The target is a histidine triad (HIT) family protein, and the binder is a nanobody. The site combines strand, helix and loop residues with the target's C-terminal tail.

Target sequence: MRLTTHEPAGYECPFCSLQNGVFDDHNQASDVVAVTDRAYARVAPKWWPANAGGALVMPRRHVENLYEMKPADGHAVWDLTQQVARAMRLSYGCQGVSMRQHNEPAGDQDVWHLHVQVLPRYRDDRLYQQHLDARWAHVDERRPFADRLRSALPPPNSFV

Starting nanobody: QVQLVESGGALVQPGGSLRLSCAASGFHFIMAIMRWYRQAPGKEREWVAGIDLLLDRTSYEDSVKGRFTISRDDARNTVYLQMNSLKPEDTAVYYCAADNIPNRDDDDDFYYWGQGTQVTVSS

Computed backbone of the complex, before any changes:
Amino acid sequence: MRLTTHEPAGYECPFCSLQNGVFDDHNQASDVVAVTDRAYARVAPKWWPANAGGALVMPRRHVENLYEMKPADGHAVWDLTQQVARAMRLSYGCQGVSMRQHNEPAGDQDVWHLHVQVLPRYRDDRLYQQHLDARWAHVDERRPFADRLRSALPPPNSFV
Amino acid sequence: QVQLVESGGALVQPGGSLRLSCAASGFHFIMAIMRWYRQAPGKEREWVAGIDLLLDRTSYEDSVKGRFTISRDDARNTVYLQMNSLKPEDTAVYYCAADNIPNRDDDDDFYYWGQGTQVTVSS
């Protein structure tokens, strides 16, 4: 059952565009850290002050929000989210991981393609008190974190 | 208009070698997972090998490990399957496939497929 849509007609989705080789300052091939049949992961272009190198996990198909996600895509996104969280713990030296997924404008969604944020956490980092302090990270800042995640992620089992 | 064209299929004797090619056009390779499948007469199409073009990671079905190698030539937009130590049970039509990504419509159209190339291993 379809509850709602906020995506405008003719929406140019950045997470779909990236998969098709359309790059810009915030969306580069070097950001991608994993690709599976139904999901992919990347280093996020927007960072909170104490939580550099956060990641996004998305279904490869264009799925606007949680309500419309097919179970197979949801399972793939969740499995990759777990792998990314483990890789982050192993390679960032962080003390924990938080996950967020936003739906609709009131839920703080600002890109109309479902994405799970995976955020490195540190004791007393105050992530939720710094919501308005996010900034765009330059590609040169993002690349070392993408390299760390790629190195810590397991190789694919199969492409079936 | 995505197009995949396989070539290199032939009749070979057991123990022989072949290299199959899959020339691709009409899509960007950046995040593609390229796959080889095969279909023997009277059987379902089965996965053989795959490559993640971005991360350069490969995977193989157990019965072909050590005998088959998937590789790429980005300058030619081409993926290869080197098949060594061929056996009669490798006889099949070989297809290459690419992800239909972003796929906004239907899971049934998840891959683009080539038309296939016949490999026959017979004495």
């Amino acid at each position: 059952m379809r509850l709602t849509t906020h995506e405008p007609a003719g929406y140019e989705c950045p997470f779909c565009s990236l998969q098709n080789g359309v790059f810009d300052d915030h969306n580069q091939a070097s950001d991608v850290v994993a690709v599976t049949d139904r999901a992919y992961a990347r280093v996020a272009p927007k960072w909170w002050p104490a939580n550099a190198g956060g990641a996004l996990v998305m279904p490869r198909r264009h799925v606007e929000n949680l309500y419309e996600m097919k179970p197979a895509d949801g399972h793939a996104v969740w499995d990759l989210t777990q792998q990314v969280a483990r890789a982050m713990r192993l390679s960032y030296g962080c003390q924990g991981v938080s996950m967020r997924q936003h739906n609709e404008p009131a839920g703080d969604q600002d890109v109309w393609h479902l994405h799970v944020q995976v955020l490195p956490r540190y004791r007393d980092d105050r992530l939720y008190q710094q919501h308005l302090d996010a900034r765009w990270a330059h590609v040169d800042e993002r690349r070392p974190f993408a390299d760390r995640l790629r190195s810590a992620l397991p190789p694919p089992n199969s492409f079936v | 208009q995505v197009q995949l064209v396989e070539s290199g299929g032939a009749l070979v004797q057991p123990g022989g070698s072949l290299r199959l090619s899959c020339a691709a056009s009409g899509f960007h390779f950046i995040m593609a997972i390229m796959r080889w499948y095969r279909q023997a007469p009277g059987k379902e199409r089965e996965w053989v090998a795959g490559i993640d073009l971005l991360l350069d990671r490969t995977s193989y079905e157990d019965s072909v490990k050590g005998r088959f190698t998937i590789s790429r030539d980005d300058a030619r937009n081409t993926v290869y399957l080197q098949m060594n130590s061929l056996k009669p049970e490798d006889t099949a039509v070989y297809y290459c496939a690419a992800d239909n990504i972003p796929n906004r419509d239907d899971d049934d159209d998840f891959y683009y497929w080539g038309q296939g190339t016949q490999v026959t291993v017979s004495s």

Numbering runs sequentially along each chain, without an antibody numbering scheme. All structures, and all gains or losses in binding, are computed rather than measured. Each mutant is built on and compared with the current lead, initially the starting nanobody.

## Mutant 1: L55V and S59F

Q: In CDR2, L55 touches target A34 and R150, while S59 touches target F159 and hydrogen-bonds to the N157 backbone. What do L55V and S59F do?

A: The mutant is expected to be a much weaker binder. No reliable pose emerges. Valine may fall short, or phenylalanine may crowd the tail.

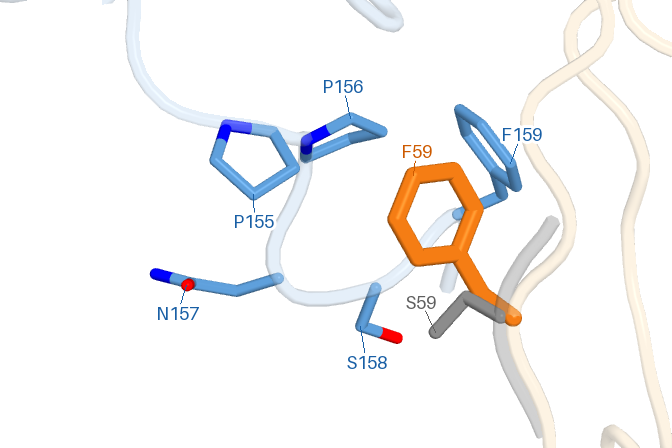
S59F overlaid on the earlier pose near target N157 and F159, with the old side chain gray, the new orange and target residues blue. Each close-up shows one of several predicted models, with close polar atoms joined by dashes; the discussion ignores those that don't recur across predictions.

## Mutant 2: R57S

Q: R57 in CDR2 hydrogen-bonds to the backbone of target R150 and P154 and rests against P156. How does R57S fare?

A: A much weaker binder is expected, with no dependable placement. Serine is probably too short to reach those backbone groups.

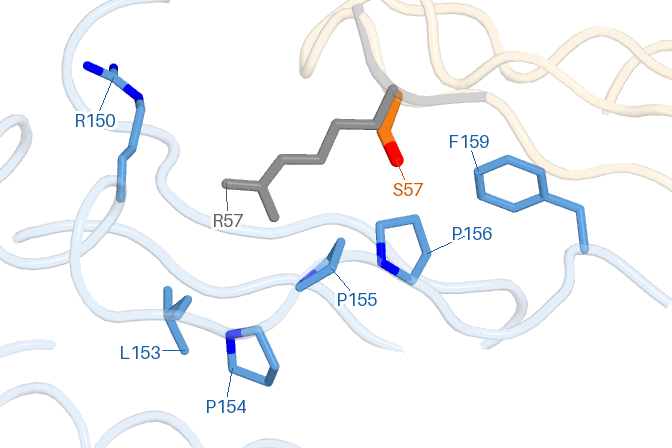
R57S overlaid on the earlier pose, with target R150, P154 and P156.

## Mutant 3: L54D and S59R

Q: CDR2's L54 contacts target V32, and S59 lies against the tail. What follows from L54D with S59R?

A: This pair is expected to make a much weaker binder. Its pose is uncertain, but either new charge could be costly beside nonpolar target residues.

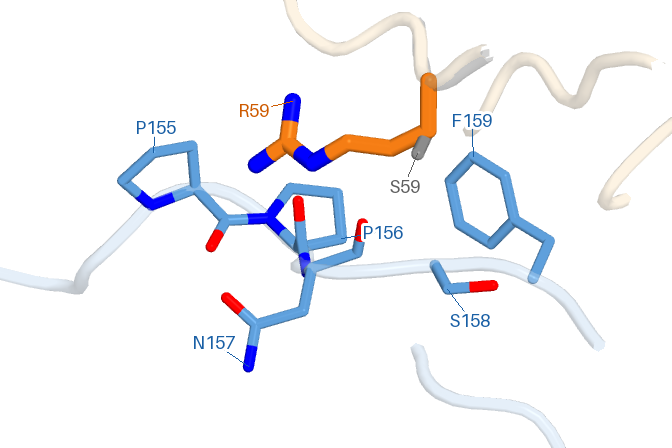
S59R overlaid on the earlier pose, with target P155 through F159.

## Mutant 4: R35I and I51K

Q: R35 in CDR1 forms a salt bridge with target D37, touches F159 and hydrogen-bonds to its backbone. CDR2's I51 only grazes target F159. What about R35I plus I51K?

A: The result is expected to be a much weaker binder, and it cannot be placed reliably. Isoleucine cannot supply arginine's polar bonds, and lysine might disturb the nanobody's own packing.

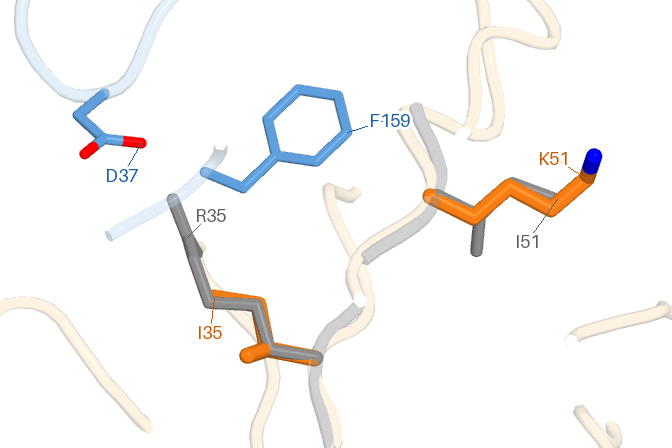
R35I and I51K overlaid on the earlier pose, with target D37 and F159.

## Mutant 5: D52N and P102A

Q: D52 in CDR2 meets target F159, and P102 in CDR3 meets target C16 and N20. How do D52N and P102A affect binding?

A: A weaker binder is expected. With no trustworthy pose, the lost charge and a more flexible CDR3 are both plausible causes.

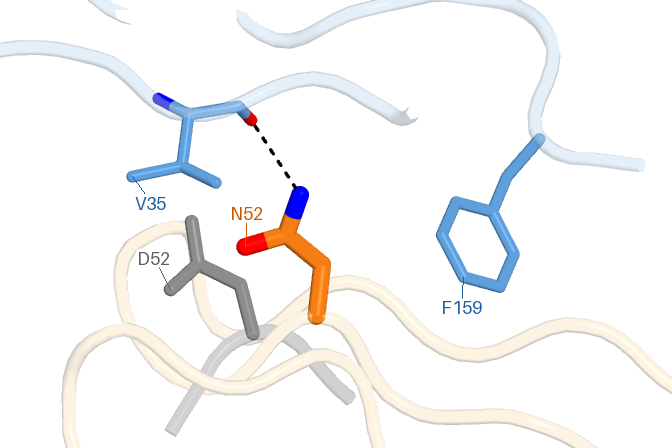
D52N beside target V35 and F159.

## Mutant 6: R35Y and R104Y

Q: R35 pairs with target D37, while CDR3's R104 leans on target H62. What happens with R35Y and R104Y?

A: The double mutant is expected to be a much weaker binder. Its contacts are unresolved, though neutral tyrosine could not preserve the salt bridge.

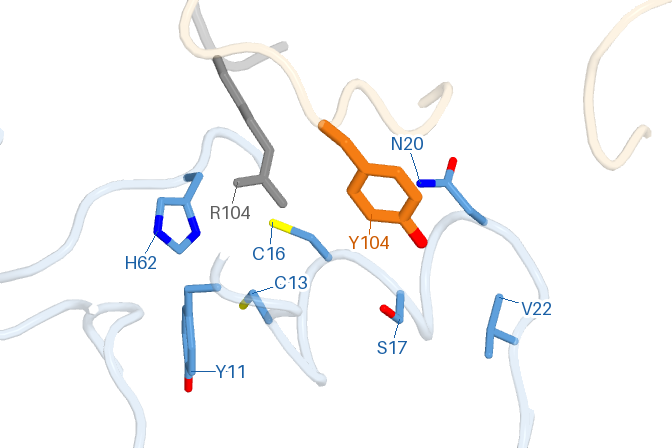
R104Y overlaid on the earlier pose, with target C16, N20 and H62.

## Mutant 7: I30R and R57I

Q: I30 in CDR1 touches target F23, and R57 bonds to the target backbone. Where do I30R and R57I lead?

A: They are expected to give a much weaker binder, without a settled pose. Isoleucine's side chain cannot donate hydrogen bonds, which may explain the drop, though I30R could contribute.

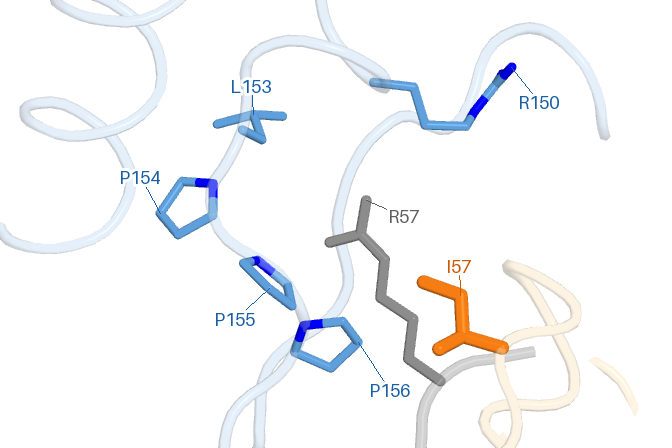
R57I near target R150, P154 and P156.

## Mutant 8: I101G

Q: I101 in CDR3 sits against target Q19 and R60. What does removing its side chain through I101G do?

A: This mutant is expected to be a stronger binder and becomes the current lead. G101 only brushes target R60 and R61. Binder H28 gains a hydrogen bond to the target N20 backbone, while R57 loses its bond to target R150. Glycine may relieve crowding and let the loops settle differently.

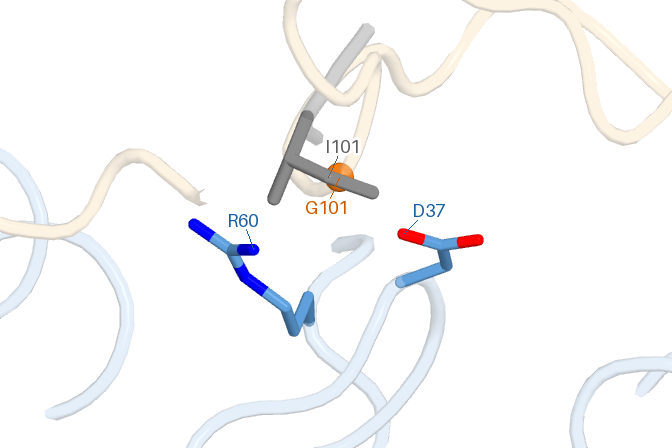
I101G near target D37 and R60, with the old binder overlaid on the new pose.

## Mutant 9: R35N

Q: In the current lead, R35 retains its salt bridge to target D37. What is the effect of R35N alone?

A: It is expected to yield a much weaker binder, with no reliable pose. Asparagine is polar but short and neutral, suggesting that charge and reach matter here.

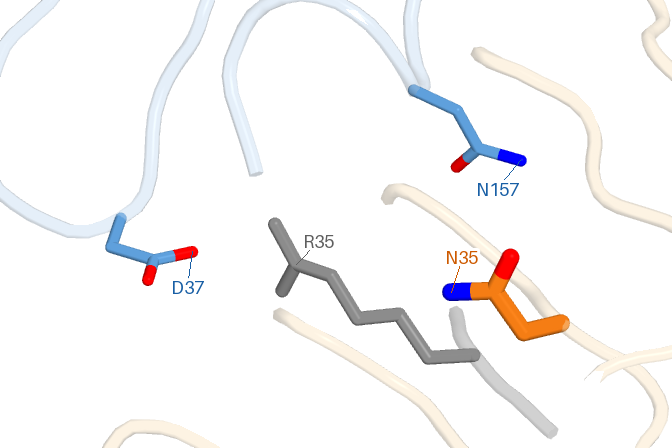
R35N with target D37 and N157.

## Mutant 10: Y111W

Q: CDR3's Y111 hydrogen-bonds to target D37. How does Y111W compare?

A: The tryptophan version is expected to be a much weaker binder. Its placement is uncertain, but a larger ring system lacking the hydroxyl probably cannot reproduce that bond.

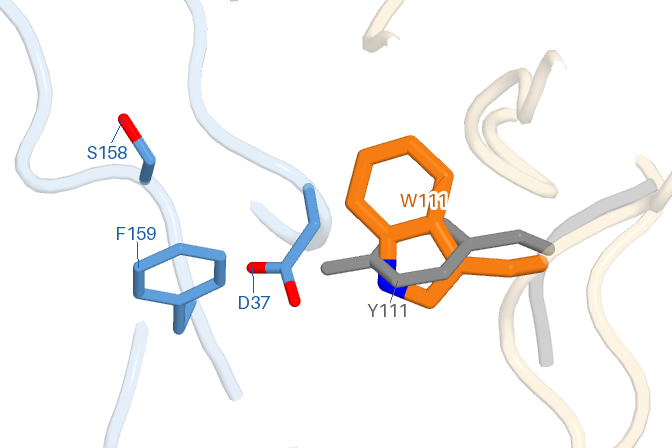
Y111W with target D37, S158 and F159.

## Mutant 11: F29Y and D105E

Q: Neither F29 in CDR1 nor D105 in CDR3 touches the target consistently. What comes of F29Y with D105E?

A: A stronger binder is expected, and both mutations carry forward. Y29 makes no lasting contact, and E105 just skims target K70. Binder R57 regains its bond to target R150, and P102 meets target R60. The effect may be indirect, as the mutated residues' contacts do not explain it.

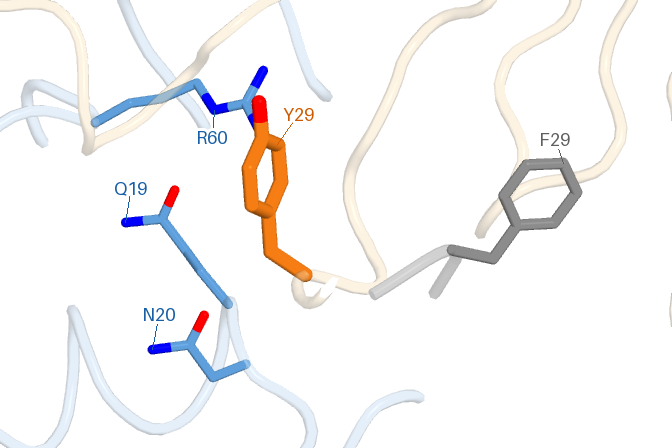
F29Y with target Q19, N20 and R60, the old binder overlaid on the new pose.

## Mutant 12: I30F and D56P

Q: I30 now touches target G21 and F23, while CDR2's D56 has no persistent target contact. What do I30F and D56P bring?

A: The mutant is expected to be a stronger binder and takes over as the current lead. F30 keeps both contacts and adds target Q19, N20 and A29, while P56 makes no steady contact. Binder R35 and S59 gain hydrogen bonds to the target S158 backbone, but R57's bond to target R150 and P102's contact with target R60 disappear. The aromatic ring may cover this patch more fully, and proline may stiffen CDR2, but their contributions cannot be separated.

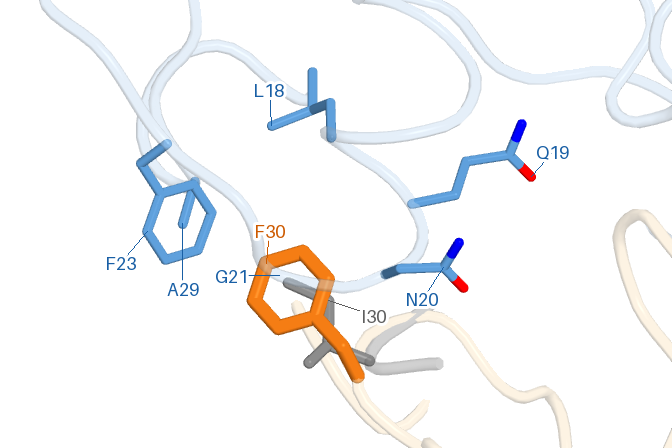
I30F among target Q19, N20, G21, F23 and A29.

## Mutant 13: R35M and S59Y

Q: R35 bonds to target D37 and the S158 backbone. S59 bonds to the backbone of target P156 and S158 and touches F159. How do R35M and S59Y fare?

A: Together they are expected to make a much weaker binder. M35 touches target F159, and Y59 lies against target P155, P156 and F159, but both positions lose their polar bonds. Added packing, here and elsewhere, apparently cannot compensate.

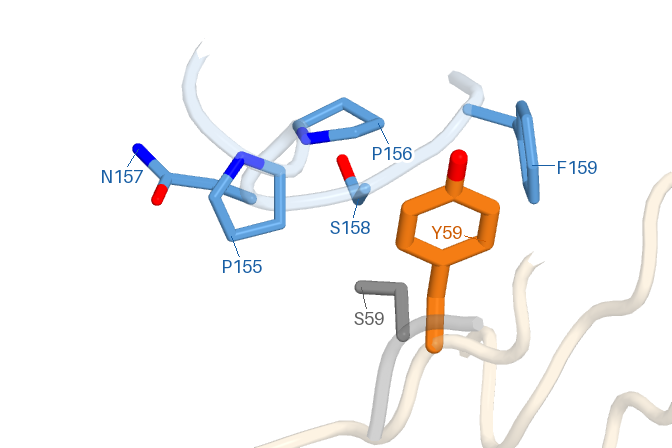
S59Y beside target P155 through F159.

## Mutant 14: M31L

Q: CDR1's M31 nestles among target Q19, V32, V35 and Y40, and its backbone hydrogen-bonds to target R60. What does M31L change?

A: A much weaker binder is expected. L31 touches the same four residues but loses the hydrogen bond, and binder L55 loses contact with target A34. Branched leucine may seat less well than flexible methionine, shifting the backbone.

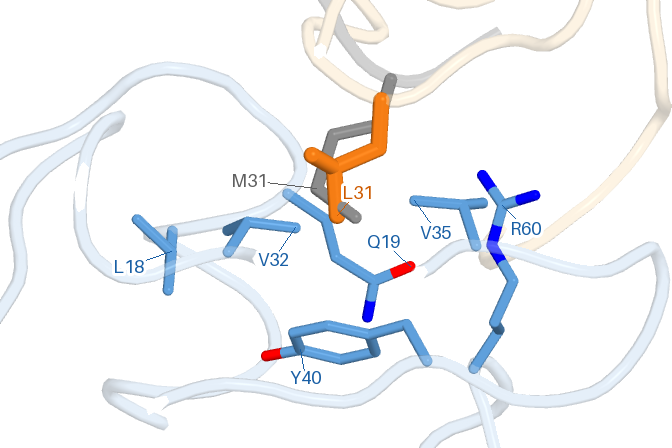
M31L among target Q19, V32, V35, Y40 and R60.

## Mutant 15: M31H

Q: M31 occupies that largely nonpolar patch around target V32, V35 and Y40. What about M31H?

A: This mutant is expected to be a much weaker binder, and no dependable pose is found. Histidine's rigid, polar ring probably suits the patch poorly.

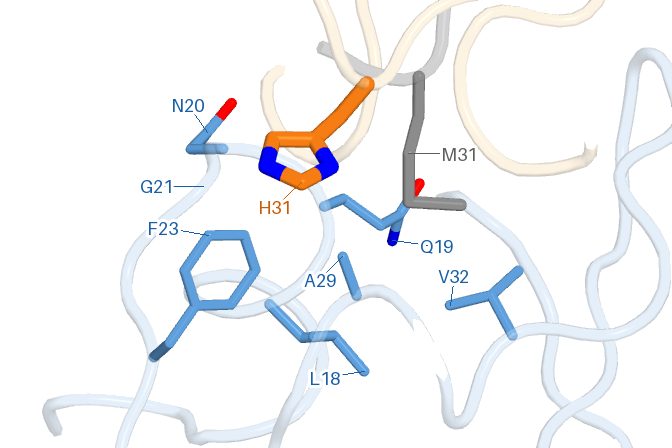
M31H near target Q19, F23 and V32.

## What this target wants

The best design is mutant 12, carrying F29Y, I30F, D56P, I101G and D105E. It is expected to be a much stronger binder than the start, and its interface is modelled with confidence.

Final sequence: QVQLVESGGALVQPGGSLRLSCAASGFHYFMAIMRWYRQAPGKEREWVAGIDLLLPRTSYEDSVKGRFTISRDDARNTVYLQMNSLKPEDTAVYYCAADNGPNREDDDDFYYWGQGTQVTVSS

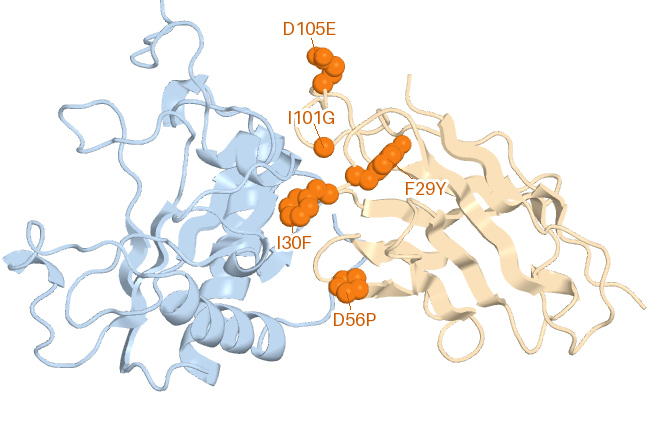
The final complex, with the target pale blue, the binder pale orange and side chains that differ from the start as orange spheres.

The predictions favor flexible, nonpolar M31 against the target's strands, positively charged R35 and hydroxyl-bearing Y111 at target D37, and a long hydrogen-bond donor, R57, at the tail backbone. Single mutations support each of these, as well as glycine over isoleucine at binder position 101.

Paired mutations suggest, less firmly, an aromatic residue at binder position 30, leucines at 54 and 55, and a small polar residue at 59. Binder I33, W47 and D99, which pairs with target R60, also form the interface but are untested.

The predictions disfavor trading the polar anchors for nonpolar bulk, shortening R35 or R57, and assuming that similar side chains, such as leucine and methionine, are interchangeable.